Target: HU family DNA-binding protein from Acidithiobacillus

Target sequence: MTTITKAAFVTDLAETHNMKRQNAQEAVNAVVATLTQTRIDGHGIKLPGLGTLPLKERAGRTGRNPATGESLEIPAKRTVQFKVTSDLQQKIPQLE

Starting minibinder: DHHSSDDDARKAKVIAIKEISILLNFLMDDLDKEGVASKKEAKRIKRTANLIIKAANKFLAKNQ

Predicted starting complex, target first:
Amino acid sequence: MTTITKAAFVTDLAETHNMKRQNAQEAVNAVVATLTQTRIDGHGIKLPGLGTLPLKERAGRTGRNPATGESLEIPAKRTVQFKVTSDLQQKIPQLE
Amino acid sequence: DHHSSDDDARKAKVIAIKEISILLNFLMDDLDKEGVASKKEAKRIKRTANLIIKAANKFLAKNQ
Repeated sequence: MTTITKAAFVTDLAETHNMKRQNAQEAVNAVVATLTQTRIDGHGIKLPGLGTLPLKERAGRTGRNPATGESLEIPAKRTVQFKVTSDLQQKIPQLE
Repeated sequence: DHHSSDDDARKAKVIAIKEISILLNFLMDDLDKEGVASKKEAKRIKRTANLIIKAANKFLAKNQ
């Protein structure tokens, strides 16, 4: 299974939404950076129609806010899970 | 040529799910790099995202 490159995704995004490729590139970079920082800050993320990255906490260590560079407390043991919506699980049995 | 607005809405939803799933791949790469996700966790979630992307592509190809 081939991982889709960021360049290919930006092209698809720009075509799908009738955007200039440069604007699509900037949007992709901003969204990924924001989501990354949100997880570093210890928050869960809900992805509508797709699923949830819930927060699972344990004892802390120092992380960094990529937007500000500031240190922040991160629980010492984190697990990263992705919980797919039941709608998608029914449509794609391989996800079980 | 003409077409139903229901088909357009469903296609738009599938496109959005595909796009978000692709972003999930990039997010897992960044979380692995930042030490927030283990390589094993990131790989597992990317596999899930890629299965969703594959299903979305199949749907879109059938309904293009």

Every structure and every effect on binding described here comes from computation, not experiment.

## Step 1: K18R

What is the predicted effect of K18R on binding? Neutral. Neither lysine nor arginine at this position in the binder's first helix holds a steady target contact. Binder D30 loses its hydrogen bond to target T36 at no apparent cost. The starting design remains the current lead.

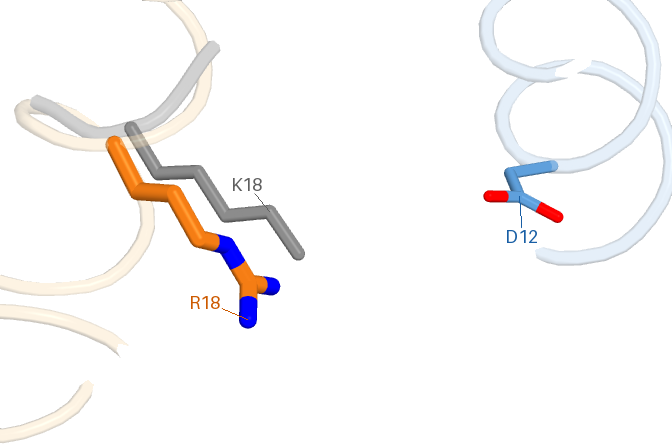
K18R near target D12, with the old side chain gray, the new one orange and the target's residues blue. Only one of the repeated predictions is pictured each time, with dashes for its possible hydrogen bonds; only those that persist from model to model count as bonds in the text.

## Step 2: L27F

Does L27F make the binder less sticky toward the target? No, it is predicted to be about equally sticky. In the first helix, leucine rests against target L35 and T36. Phenylalanine also reaches target I45 and L53, but binder L24 loses its contact with L53, so the gains may cancel out. Leucine stays.

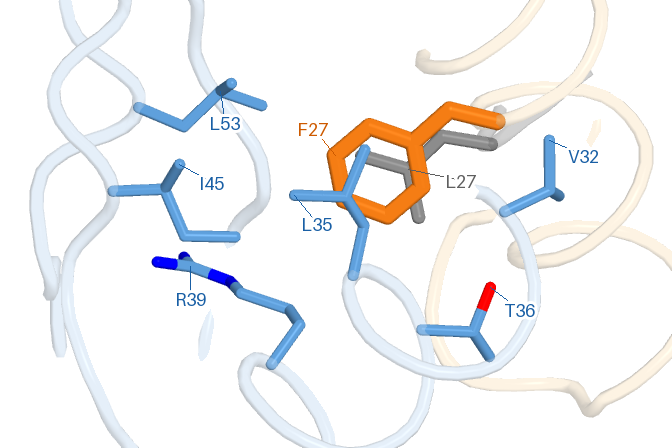
L27F among target L35, T36, I45 and L53.

## Step 3: I45Y

Is the binder worse after I45Y than the current lead? Yes, it is predicted to bind far worse. Binder I45, in the second helix, nestles against target V80, Q81 and F82. With tyrosine, the binder cannot be placed reliably, perhaps because the larger, hydroxyl-tipped ring does not fit there.

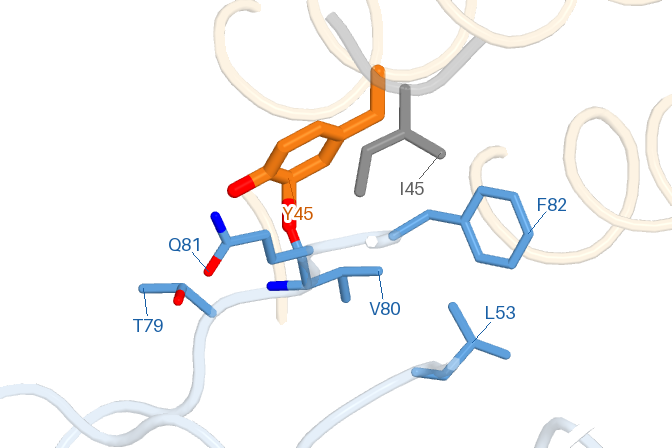
I45Y beside target V80, Q81 and F82.

## Step 4: E41S

Does E41S compromise recognition of the target? No, modelled recognition is essentially unaffected. Like the glutamate it replaces in the second helix, serine touches target T79 and V80 and hydrogen-bonds to the V80 backbone. The binder backbone gains hydrogen bonds to target R78, while binder L24 and M28 lose some packing. The replacement is not kept.

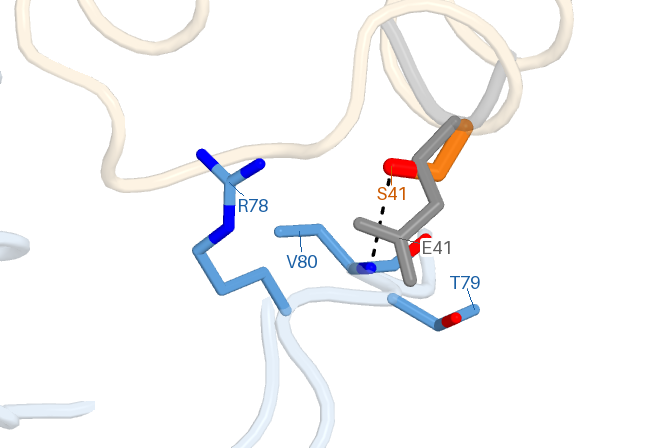
E41S with target R78, T79 and V80.

## Step 5: S21Y+L23K+F26H

Can you tell whether S21Y+L23K+F26H compromises binding? Yes, predicted binding suffers severely. In the first helix, S21 grazes target L50, L23 meets target F9, and F26 lies against target T5, K6, F9, V28 and V32. The variant yields no dependable complex. Putting polar side chains into this largely hydrophobic patch is a plausible cause, but no single replacement can be blamed.

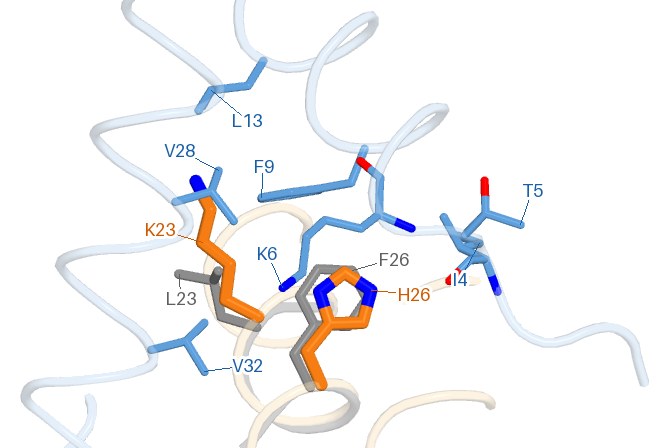
L23K+F26H laid onto the earlier design's pose, near target F9, V28 and V32.

## Step 6: E41K

What is the computed effect of E41K on binding? Negative. Lysine only brushes target T79 and V80, and the hydrogen bond to the V80 backbone disappears. Since uncharged serine keeps that bond and is tolerated, the bond probably matters more than the negative charge.

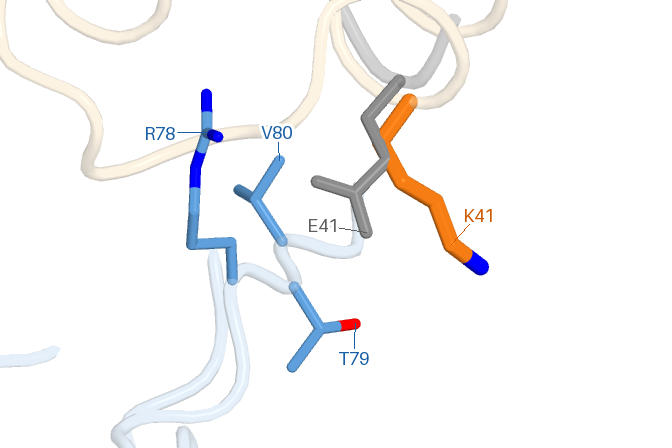
E41K alongside target R78, T79 and V80.

## Step 7: N25M

With N25M, does the binder become less sticky? No, it is predicted to become stickier. Asparagine at this first-helix position has no lasting target contact, whereas methionine reaches target T3. The longer, nonpolar side chain may extend the packed surface. This variant becomes the current lead.

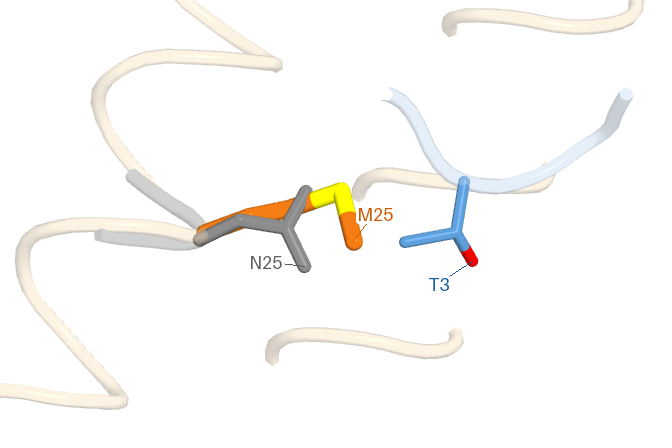
N25M next to target T3.

## Step 8: I15T

Does I15T give a worse binder than the current lead? No, it is expected to bind about the same. Isoleucine here in the first helix makes no steady contact, and threonine only skims target T16, suggesting a peripheral position. Isoleucine stays.

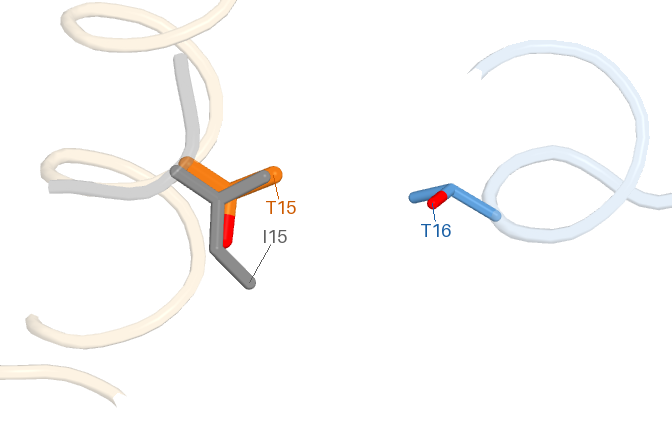
I15T near target T16.

## Step 9: L24A

Does L24A compromise recognition? Yes, predicted recognition is badly compromised. Binder L24 extends from the first helix to target L53 and F82, and with alanine no trustworthy bound arrangement emerges. A lone methyl group probably leaves this hydrophobic space unfilled.

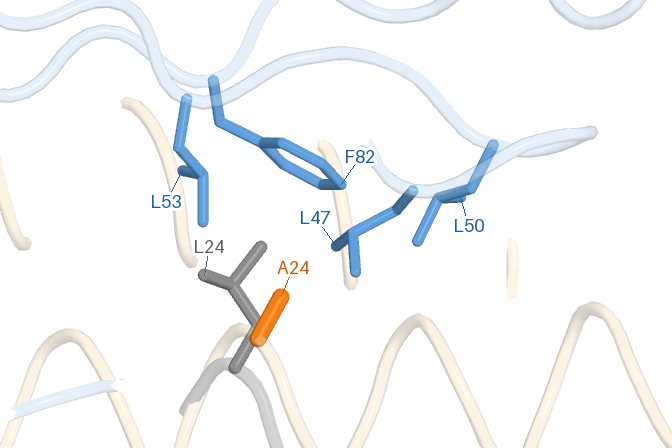
L24A among target L47, L50, L53 and F82.

## Step 10: E19A

Would you say E19A compromises binding? Yes, computed binding weakens. Binder E19, in the first helix, leans on target F9 and hydrogen-bonds to target H17. Alanine keeps the F9 contact but cannot form the bond, which likely explains the decline. A new contact between binder I17 and target L88 does not compensate.

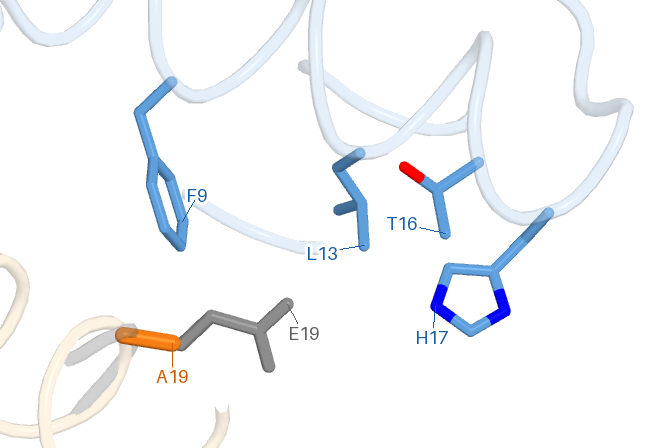
E19A with target F9, L13 and H17.

## Step 11: E19K

What is the modelled effect of E19K on binding? Negative. Lysine still touches target F9 and forms a salt bridge with target D12, but gives up the bond to target H17. The new charge pair appears to be an inadequate substitute.

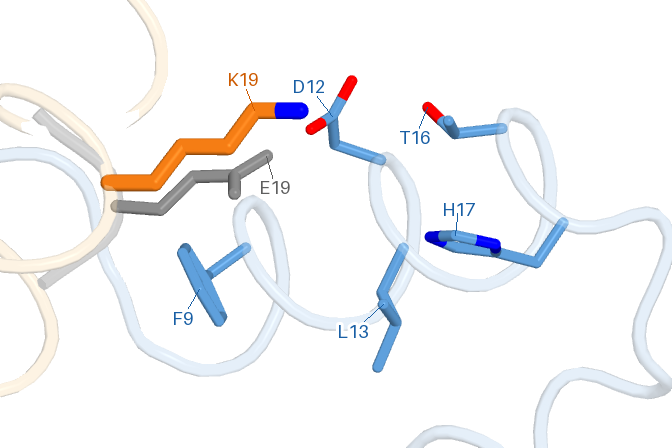
E19K with target F9, D12 and H17.

## Step 12: E41D

Is the E41D variant less sticky toward the target? No, its predicted stickiness is about the same. The shorter aspartate loses contact with target T79, and binder L24 with target L53. Packing and the backbone hydrogen bond at target V80 survive, again suggesting that this bond is what counts. Glutamate stays.

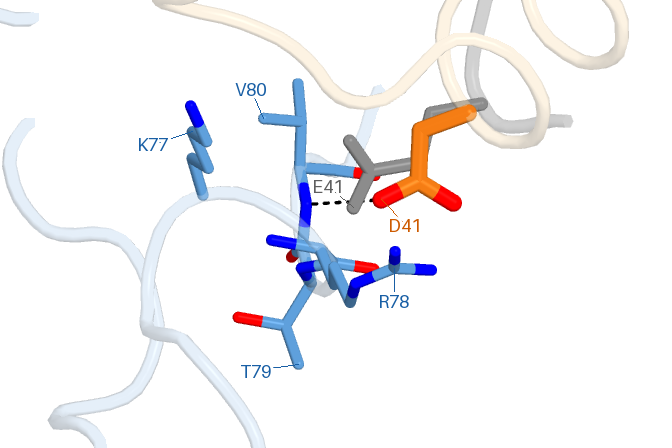
E41D beside target R78, T79 and V80.

## Step 13: E19M

Is the binder worse with E19M than the current lead? Yes, it is expected to bind far worse. Methionine retains target F9, and binder F26 gains a contact with target V28, but the bond to target H17 is missing, as with alanine and lysine. The contacts do not explain why methionine costs more than those two.

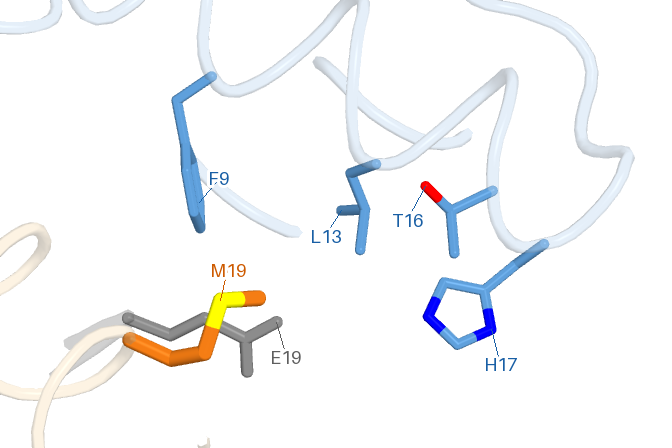
E19M near target F9, L13 and H17.

## Step 14: L24R

Does L24R compromise recognition of the target? Yes, modelled recognition falls sharply. Leucine's packing against target L53 and F82 gives way to a complex too uncertain to interpret. Arginine has the bulk that alanine lacks, but its charge is probably costly to bury, so this site seems to need both size and hydrophobicity.

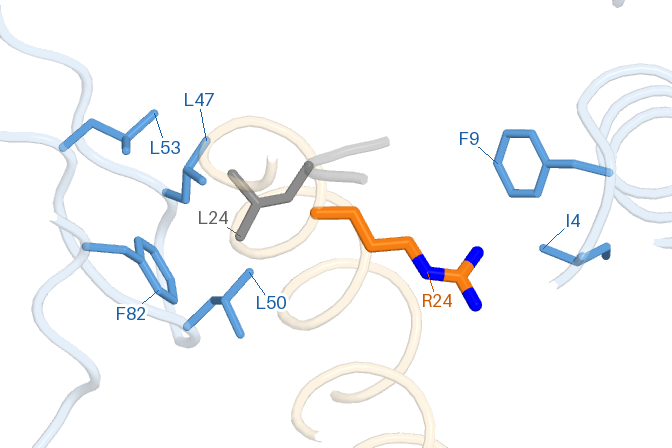
L24R laid onto the earlier design's pose, among target L47, L50, L53 and F82.

## Step 15: I53A

Can you tell whether I53A compromises binding? It doesn't; it strengthens predicted binding. Neither isoleucine nor alanine at this second-helix position steadily touches the target, so the contacts do not explain the gain, though alanine does generally favor helices. The variant, which also carries N25M, becomes the current lead.

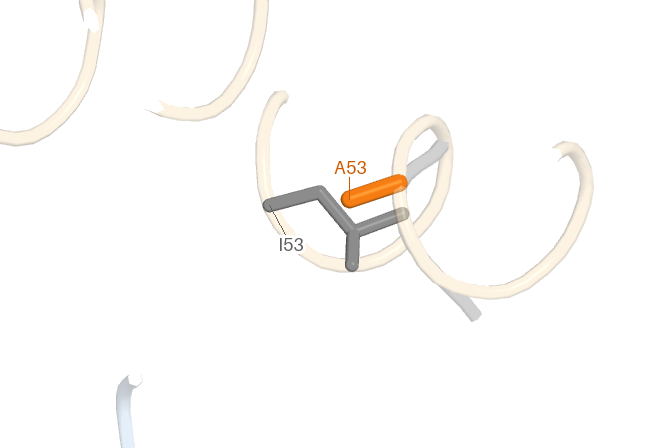
I53A, with no target residue close enough to draw.

## Step 16: D1S+S5P+K33E

What is the predicted effect of D1S+S5P+K33E on binding? Positive. Binder position 1 lies in the opening loop, and positions 5 and 33 in the first helix. None holds a target contact before or after, although binder D30 gains a hydrogen bond to target T36. The benefit may be indirect and cannot be assigned to one replacement. All three join the current lead.

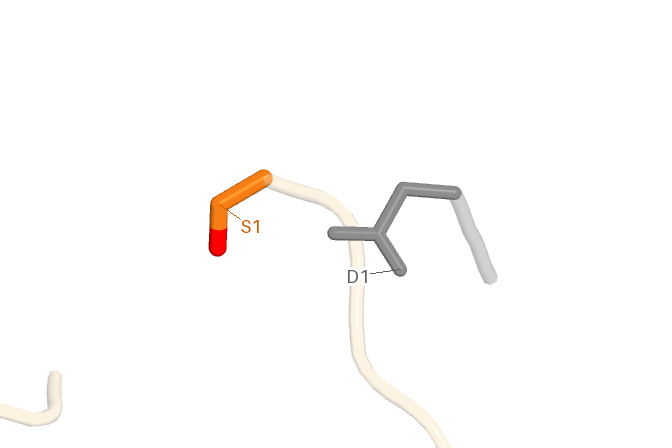
D1S, with the old binder laid onto the new pose and no target residue near enough to draw.

## Step 17: V14A

Does V14A leave the binder less sticky? No, it is computed to be about equally sticky. Neither side chain at this first-helix position engages the target steadily, and binder I17 loses contact with target G49 without evident penalty. Valine stays.

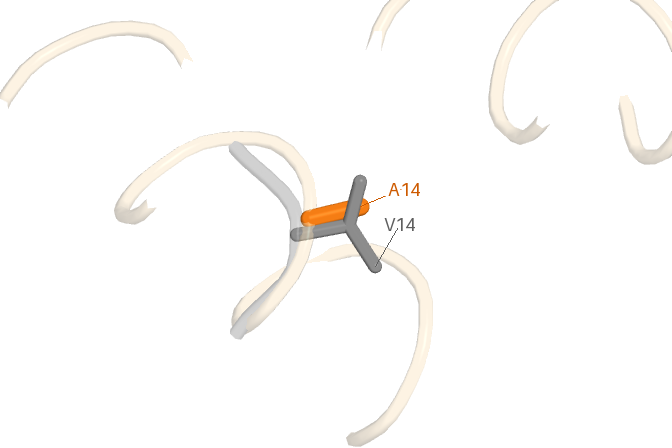
V14A, with no target residue within drawing range.

## The final design

The best design is the lead from step 16, which carries D1S+S5P+N25M+K33E+I53A and is predicted to bind far better than the start, in a confidently modelled complex.

Final sequence: SHHSPDDDARKAKVIAIKEISILLMFLMDDLDEEGVASKKEAKRIKRTANLIAKAANKFLAKNQ

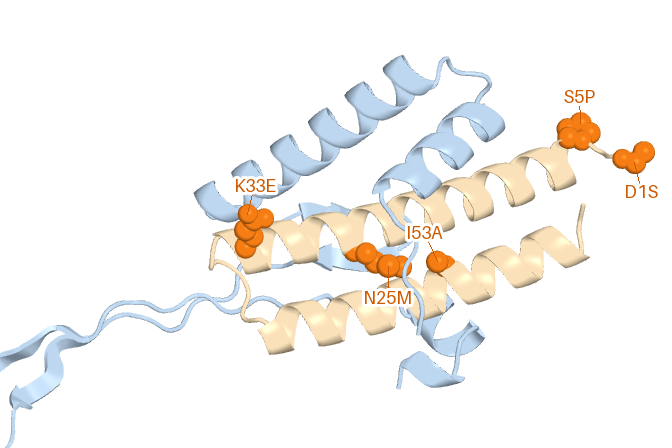
The whole final complex, with the target pale blue, the binder pale orange and side chains that differ from the start as orange spheres.

## What this target wants

The predictions favor a broad hydrophobic face spread over both binder helices. On the first, I20 meets target L47 and L50, while I22, L23 and F26 gather around target F9. Binder L24 needs a sizeable nonpolar side chain against target L53 and F82, and position 27 accepts leucine or phenylalanine. On the second helix, aliphatic I45 covers target V80 to F82, and I52 sits among target L50, V84, L88, I92 and L95.

Two polar positions on the binder complement this face. Position 19 favors glutamate, bonded to target H17. Position 41 favors a side chain that bonds to the target V80 backbone, as glutamate, aspartate and serine all do.

The predicted gains come from outside this core: methionine at binder position 25 (although its contact with target T3 does not persist in the final complex), alanine at 53, and D1S+S5P+K33E as a set. The predictions argue against shrinking or charging binder L24, placing tyrosine at 45, combining S21Y+L23K+F26H, or giving up the hydrogen bonds at 19 and 41.